Replacements in a minibinder against a bacterial DUF192 domain-containing protein

Target, a DUF192 domain-containing protein: MPKITITNQHEANITEVELANTATLRLQGLLGRKALTMQQGLLILPCNSVHTFGMKFPIDVVYLNKKNQVIKIVNALKPTRMSGCLRASKVLELASGSAQINSIKKGDTLSW

Starting minibinder: MSPELRKLAVRFGEELDKRGEHNPPIGDALLMALHEKFSVEALLKNFDKLLDIHDEIMDAVKDKGDLDQDEMMAVFEKLKDAAVKVVEENN

The predicted pose of the binder on its target:
């Protein structure tokens, strides 16, 4: 799975983001992982919802529209939960706390 | 996830992609929940009906936009209940 670097219009720099753009990759998601580092993430597209069934750790969930603008952030989504933003076209999953540490905020435009 | 269920889930997600749906993870959760009660064979027998039920329920909430976690769980429970009924009636 290729890795990309995600930046915002400020100083955010998340260097180990994997791209999940096929049904197989989206199904795999983060399953089987023990944790994420603050530099790791998963960019899922097309996507407007997530679930954490089968996961063992919380994640930050960043919802993006078609213009790659952040329209919703869910901090520390716990295992065995479901979240959605039905106007989103992409989802970025990060380590819990990573959105705050990287200063990713609603209204930001993300690039990669 | 068993190899058979994984193959079914990938196929389900691929069909949702063709339909322009942007919520494949909900479909995966649905199939995992159904597999607790039904065999992969029973799910495959009802594959097209399960796609139709998924689309019907997700289309009903598609334009609401910003559902909270409780609202998303309620949508999923509604989807699960409808799908269980379909498989029971046709299995």
């Amino acid at each position: 799975m290729p890795k990309i670097t995600i930046t915002n219009q400020h100083e955010a720099n998340i260097t180990e983001v994997e791209l999940a753009n096929t049904a197989t990759l989206r199904l795999q998601g983060l399953l089987g992982r023990k944790a994420l580092t603050m530099q790791q993430g998963l960019l899922i597209l097309p996507c407007n919802s997530v679930h954490t069934f089968g996961m063992k750790f919380p994640i930050d969930v960043v919802y993006l529209n078609k213009k790659n603008q952040v329209i919703k952030i869910v901090n520390a989504l716990k295992p065995t939960r479901m979240s959605g933003c039905l106007r989103a076209s992409k989802v970025l999953e990060l380590a819990s706390g990573s959105a705050q540490i990287n200063s990713i905020k609603k209204g930001d435009t993300l690039s990669w | 996830m068993s190899p058979e269920l994984r193959k079914l889930a990938v196929r389900f997600g691929e069909e949702l992609d063709k339909r322009g749906e942007h919520n494949p993870p909900i479909g995966d959760a649905l199939l995992m929940a159904l597999h607790e009660k039904f065999s992969v064979e029973a799910l495959l027998k009802n594959f097209d009906k399960l796609l139709d039920i998924h689309d019907e329920i997700m289309d009903a909430v598609k334009d609401k936009g910003d559902l909270d976690q409780d609202e998303m769980m309620a949508v999923f429970e509604k989807l699960k209940d409808a799908a269980v009924k379909v498989v029971e009636e046709n299995n």

All structures and binding effects described here are computed predictions, not measurements.

1. Problem: Does P24S compromise binding relative to the starting design? Solution: No, it is a predicted improvement. Pro24, in the binder's second helix, rests against target Arg26, whereas serine forms a hydrogen bond with it. A hydroxyl probably suits the arginine's polar end better than a proline ring does. Binder Val10 also gains contact with target Thr24. This variant becomes the parent sequence, the best design so far and the one on which the next trial builds.

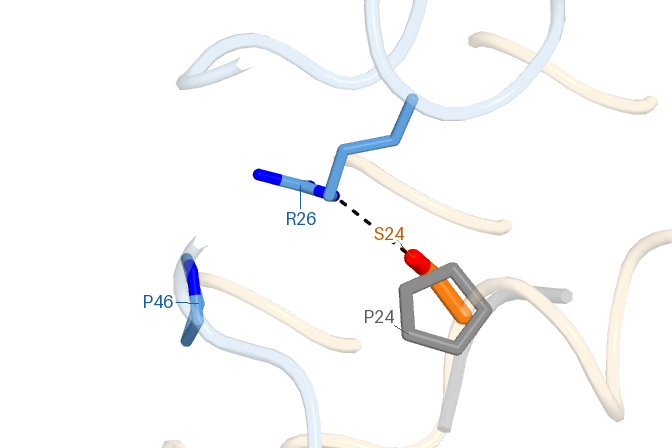
P24S beside target Arg26 and Pro46, with the old side chain gray, the new one orange and target residues blue. Dashes in these pictures mark polar contacts in a single prediction; some don't hold up in repeat predictions, and the text doesn't count them.

2. Problem: Would D17F hurt the binder's grip on the target? Solution: Yes, it would greatly weaken predicted binding. Asp17, in the binder's first helix, forms a salt bridge with target Arg26. Phenylalanine has no charge to offer and lies against target Pro46 instead, while binder His22 loses both its Pro46 contact and its backbone hydrogen bond to target Asn48. The new nonpolar contact seems poor compensation, and Asp17 stays.

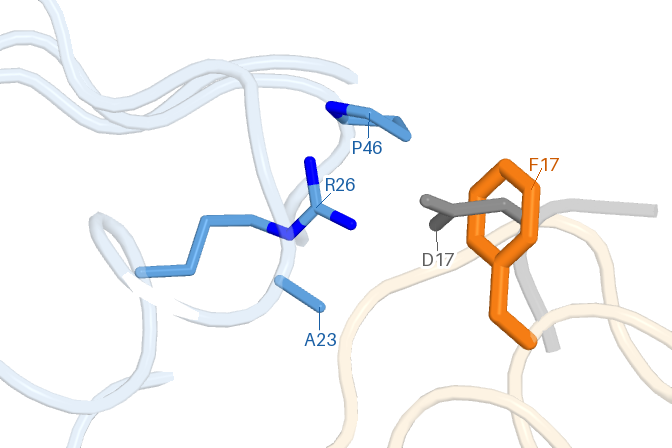
D17F with target Ala23, Arg26 and Pro46.

3. Problem: What would you expect if V10L were applied to the binder? Solution: Expect weaker binding. In the first helix, leucine trades valine's contact with target Thr24 for contacts with Ala23 and Leu27. Binder Met32 gains contacts too, but the salt bridge from binder Asp17 to target Arg26 disappears. Accommodating the longer side chain may disturb more useful interactions nearby. The parent sequence keeps Val10.

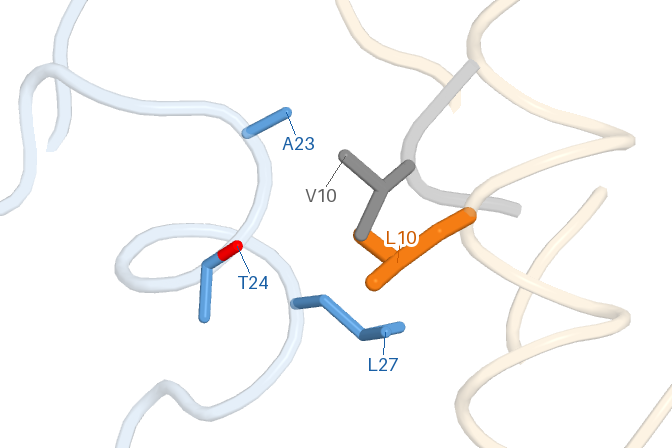
V10L with target Ala23, Thr24 and Leu27.

4. Problem: Is it true that H22I/A29L/D66Y would leave binding unaffected? Solution: No, predicted binding drops sharply, and the binder shifts on the target. His22, in a binder loop, lies along target Pro46, Cys47, Asn48 and Ser89; isoleucine meets Asn21, Thr22 and Pro46 and lacks the backbone bond to Asn48. In the second helix, Leu29 loses alanine's contact with target His51. In another loop, Tyr66 touches target Gly84 in place of aspartate's salt bridge to Lys72. The blame cannot be divided among the replacements, and none is kept.

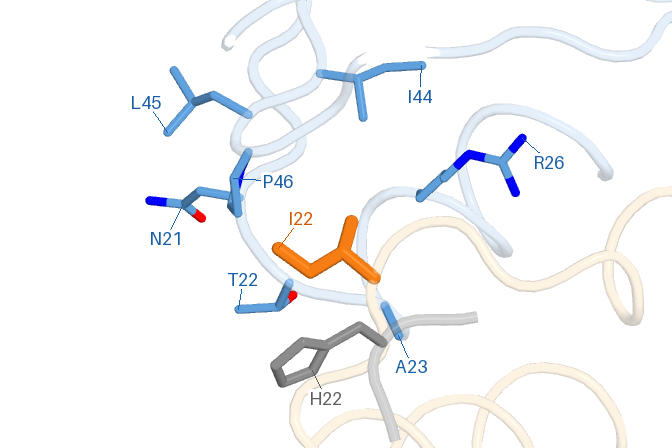
H22I with the old binder laid onto the new pose, near target Asn21, Thr22 and Pro46.

5. Problem: Should you expect A29T to leave binding intact, or change it? Solution: Expect a large change for the worse. Binder Ala29 sits against target His51. Threonine hydrogen-bonds to that histidine and reaches target Phe53 and Met82, but binder Ser24 loses its bond to target Arg26. A branched side chain may be too bulky for this close approach, so that local gains come at a cost elsewhere. Ala29 stays.

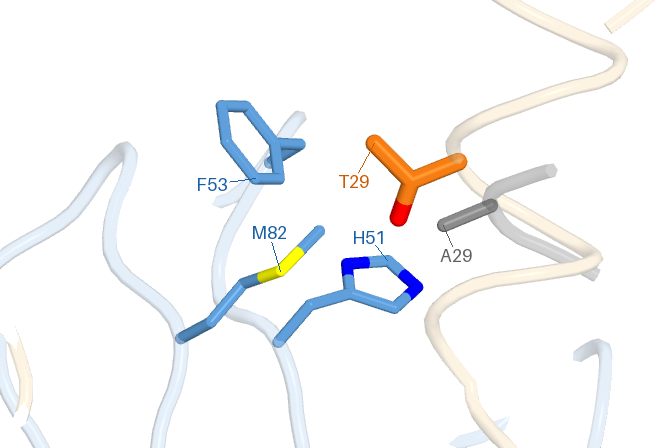
A29T with target His51, Phe53 and Met82.

6. Problem: What is the binding consequence of S24V? Solution: Reduced binding is predicted. Valine cannot reproduce serine's side-chain hydrogen bond and only grazes target Arg26. Since both proline and valine do worse than serine here, the hydroxyl is the likely advantage. The parent sequence retains Ser24.

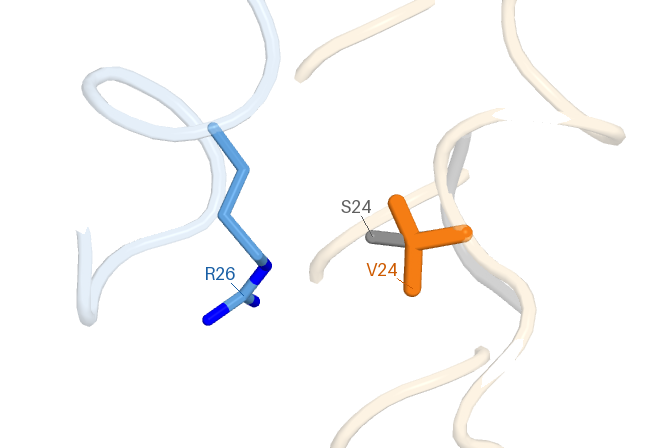
S24V beside target Arg26.

7. Problem: Does A9G/D28L/A29S compromise binding relative to the parent sequence? Solution: Yes, it is predicted to do so severely. In the parent sequence, Ala9 in the first helix and Asp28 in the second touch target Leu27, and Ala29 touches target His51. The variant cannot be placed reliably on the target, so there are no new contacts to explain the result or single out a replacement. All three are discarded.

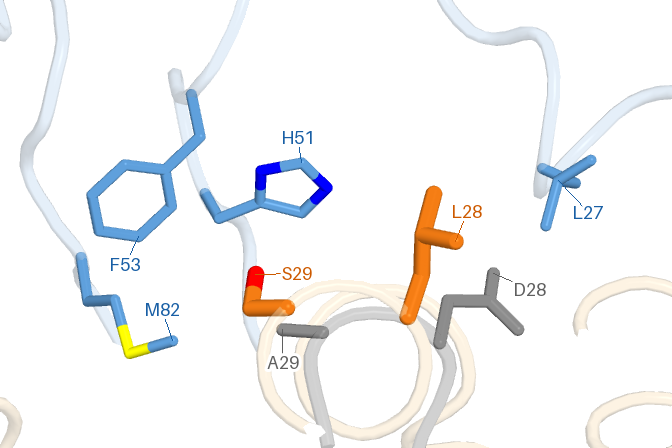
A29S and D28L with target Leu27, His51, Phe53 and Met82.

8. Problem: Would P25Q hurt the binder's grip on the target? Solution: No, it would greatly improve predicted binding. Pro25, early in the binder's second helix, touches target Cys47 and Ser49. Glutamine instead lies against target Val50 and hydrogen-bonds to the backbone of Arg26. Its length and terminal amide plausibly let it satisfy a backbone group that proline cannot. P25Q joins P24S in the parent sequence.

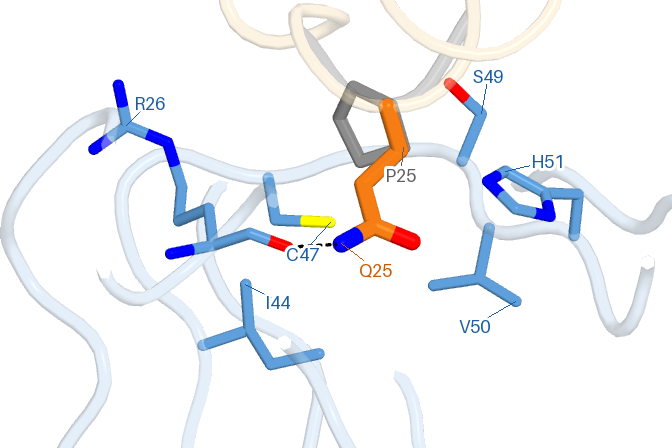
P25Q with target Arg26, Cys47, Ser49 and Val50.

9. Problem: What would you expect if F76L were applied to the binder? Solution: Expect weaker binding. Phe76, in the binder's fourth helix, leans on target Met82. Leucine keeps that contact and adds target Phe53, and binder Gln25 gains a hydrogen bond to the backbone of target His51, so the contacts alone do not explain the decline. Aromatic rings often pair well with methionine sulfur, which may be what leucine misses. Phe76 stays.

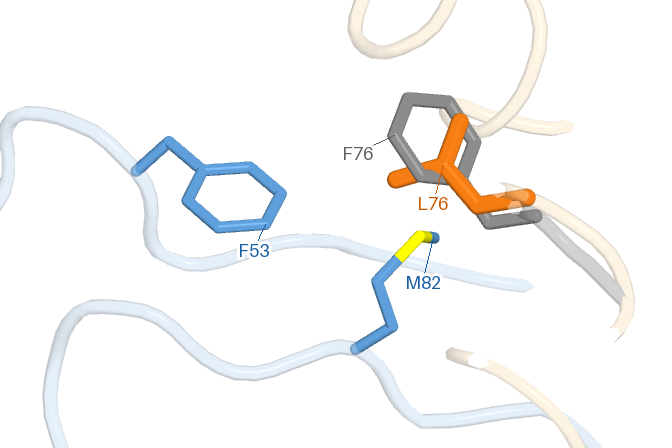
F76L with target Phe53 and Met82.

10. Problem: Is it true that D66W would leave binding unaffected? Solution: No, computed binding falls steeply. In this binder loop, tryptophan still touches target Lys72 and adds Cys85, but it cannot form aspartate's salt bridge with the lysine. Elsewhere, new backbone bonds form to target Asn48 and Ser49, while binder Val10 and His22 lose contacts. The missing charge pair is the simplest explanation, though the wider rearrangement may contribute. Asp66 is retained.

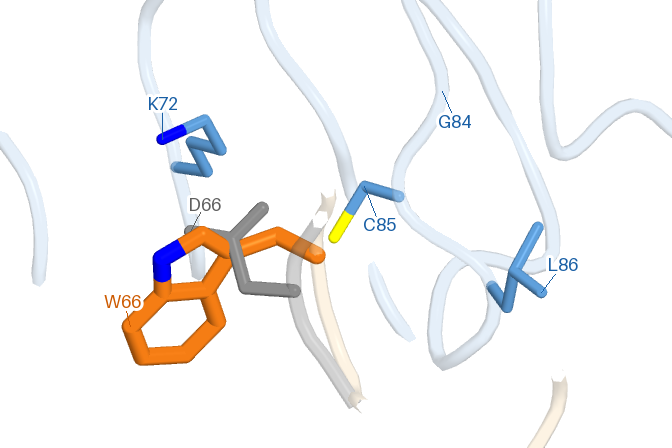
D66W with target Lys72, Gly84, Cys85 and Leu86.

11. Problem: Should you expect H22K/D28F/I57A to leave binding intact, or change it? Solution: Expect a change for the better. Binder Lys22 keeps histidine's contacts, including the backbone bond to target Asn48. Where binder Asp28 touches only target Leu27, phenylalanine spreads across Ala23, Arg26 and Leu27 on the target helix. Position 57, in the binder's third helix, has no consistent target contact before or after. The ring's broader coverage is a plausible source of the gain, but this trial does not isolate it. All three replacements enter the parent sequence.

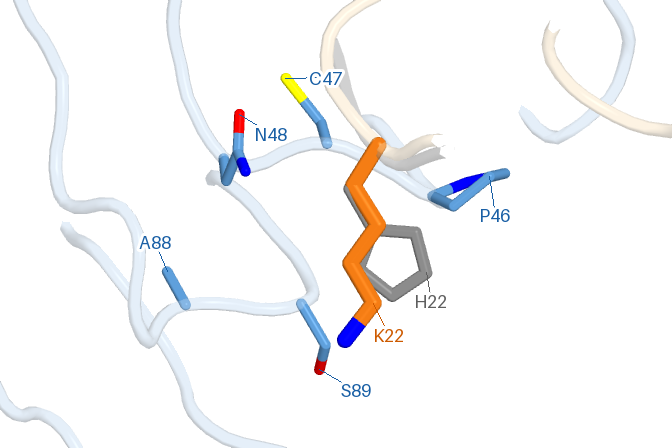
H22K with target Pro46, Cys47, Asn48 and Ser89.

12. Problem: What is the binding consequence of V10L in this new parent sequence? Solution: Reduced binding is again predicted. This time leucine holds on to target Thr24 and adds Ala23, but binder Phe28 loses that same alanine, and binder Ser24 loses its hydrogen bond to target Arg26. In both backgrounds, leucine appears to unsettle the interactions around the arginine. Val10 stays.

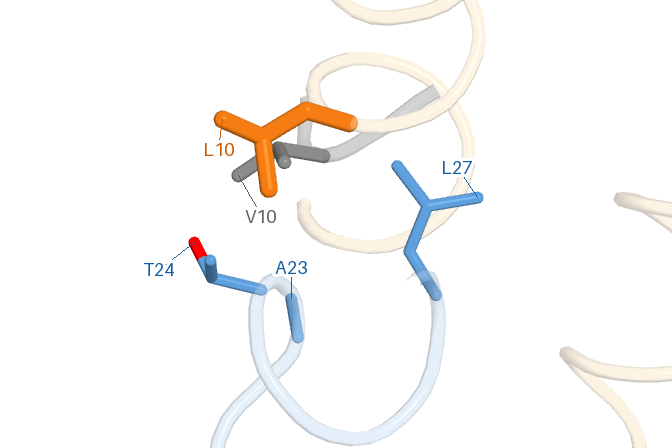
V10L near target Ala23, Thr24 and Leu27.

13. Problem: Does D17W compromise binding relative to the parent sequence? Solution: Yes, modelled binding is far weaker. Like phenylalanine in trial 2, tryptophan settles against target Pro46 and gives up the salt bridge to Arg26. Binder Ser24 also loses its bond to that arginine. The similar cost of two aromatic residues suggests that the negative charge matters, although their bulk may hurt as well. Asp17 is kept.

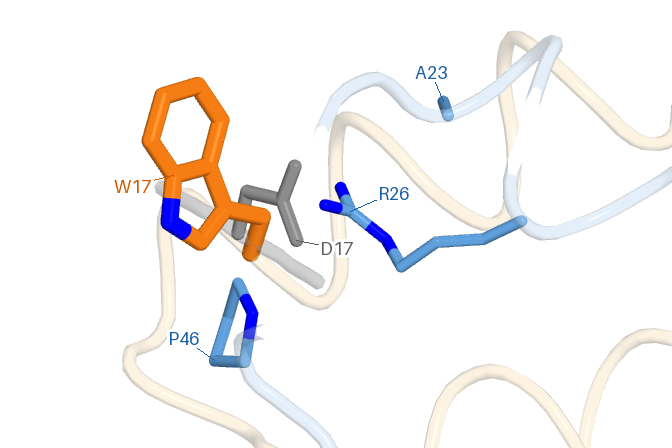
D17W with target Ala23, Arg26 and Pro46.

14. Problem: Would I26F/F28Y/A29L hurt the binder's grip on the target? Solution: Yes, it would weaken predicted binding. All three sit in the binder's second helix. Phe26 keeps isoleucine's contacts with target Ser49 and Met82, Tyr28 hydrogen-bonds to the backbone of target Ala23, and Leu29 reaches target Met82 as well as His51 and Phe53. However, binder Gln25 no longer lies against target Arg26, and binder Leu67 loses its backbone bond to target Lys72. The combined bulk may spoil the fit, and the parent sequence is unchanged.

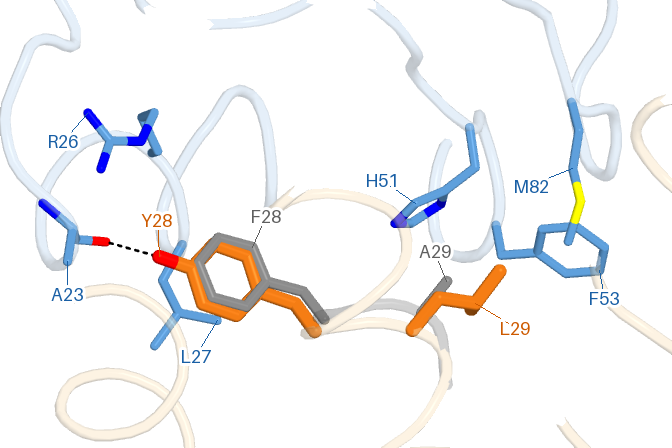
F28Y and A29L with target Ala23, Arg26, Leu27, His51, Phe53 and Met82.

15. Problem: What would you expect if K22H were applied to the binder? Solution: Expect roughly unchanged binding. Both residues touch target Pro46, Cys47, Asn48 and Ser89, and the hydrogen bond to Asn48 joins backbone to backbone, which probably explains the tolerance. This reversal suggests that the gain in trial 11 comes from D28F, I57A or both. The parent sequence keeps Lys22.

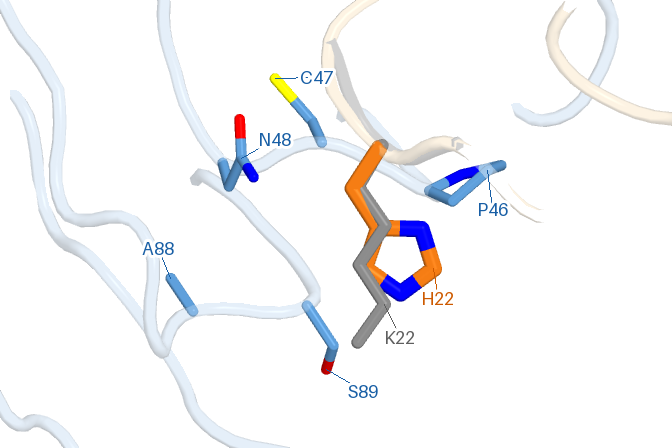
K22H with target Pro46, Cys47, Asn48 and Ser89.

16. Problem: Is it true that F28K would leave binding unaffected? Solution: No, a large drop is predicted. Lysine touches target Leu27 and His51 and hydrogen-bonds to the Leu27 backbone, but it gives up the ring's contacts with target Ala23 and Arg26. A slender, positive side chain likely covers this helix poorly and may be repelled by the arginine. Phe28 stays.

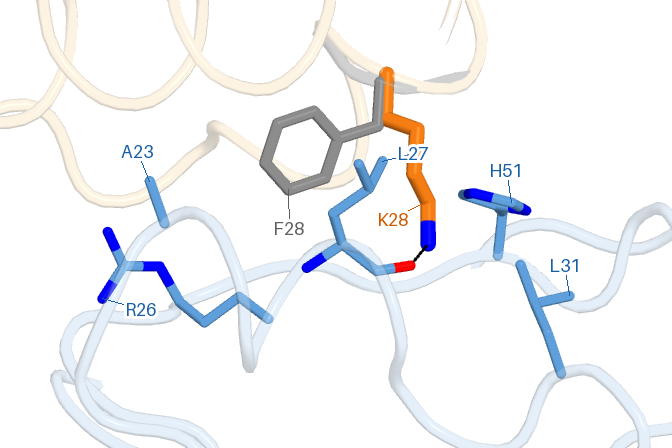
F28K with target Ala23, Arg26, Leu27 and His51.

17. Problem: Should you expect K62E to leave binding intact, or change it? Solution: Expect it to remain essentially intact. Whether lysine or glutamate, this binder loop residue only brushes target Leu86. With no charged partner among its contacts, reversing the charge apparently matters little. The replacement is not carried forward.

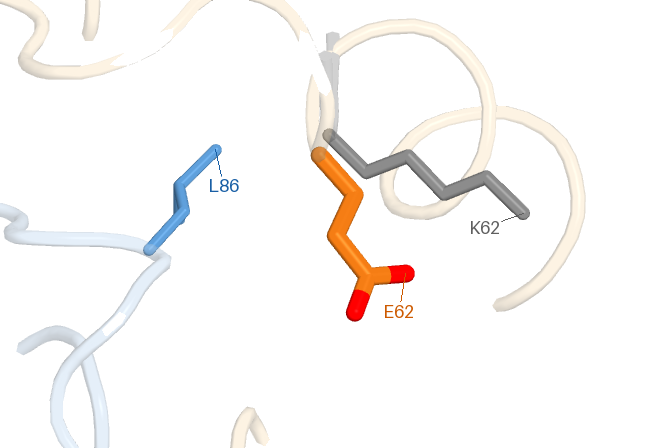
K62E beside target Leu86.

18. Problem: What is the binding consequence of F76V? Solution: Greatly reduced binding is predicted. Valine still touches target Met82, but binder Ile26 loses its contact with that methionine, and binder Phe28 loses target Ala23. Leucine's plain loss and valine's large one suggest that position 76 needs size, perhaps to support neighboring binder residues as well as to cover the methionine. Phe76 is retained.

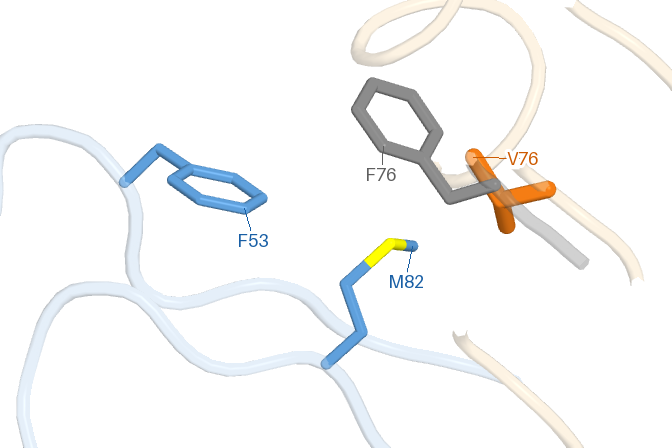
F76V with target Phe53 and Met82.

The best design overall is the parent sequence established in trial 11, H22K/P24S/P25Q/D28F/I57A. It is predicted to bind far better than the starting design, and its interface is modelled with confidence.

Final sequence: MSPELRKLAVRFGEELDKRGEKNSQIGFALLMALHEKFSVEALLKNFDKLLDIHDEAMDAVKDKGDLDQDEMMAVFEKLKDAAVKVVEENN

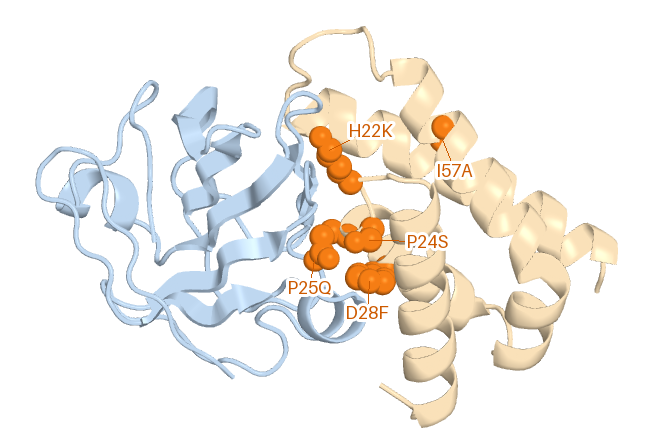
The final complex, with the target pale blue, the binder pale orange and side chains that differ from the start as orange spheres.

Against this target, the predictions favor a binder that surrounds target Arg26 with complementary groups: a carboxylate at position 17 for the salt bridge, a small hydroxyl at 24 for a hydrogen bond, and glutamine at 25 to reach the arginine's backbone. They also favor phenylalanine at 28, lying across target Ala23, Arg26 and Leu27, and an acidic residue at 66 to pair with target Lys72. Around target Met82 they prefer a large aromatic side chain at 76, alongside binder Ile26, Met72 and Met73, although these two methionines are never varied.

The predictions favor keeping Val10 and Ala29 compact, while binder position 22 accepts histidine or lysine and position 62 accepts either charge. They disfavor trading either salt bridge for an aromatic ring, putting lysine at 28, and shrinking 76. A replacement that gains contacts locally often loses others across the interface, so those around target Arg26 deserve checking after any change.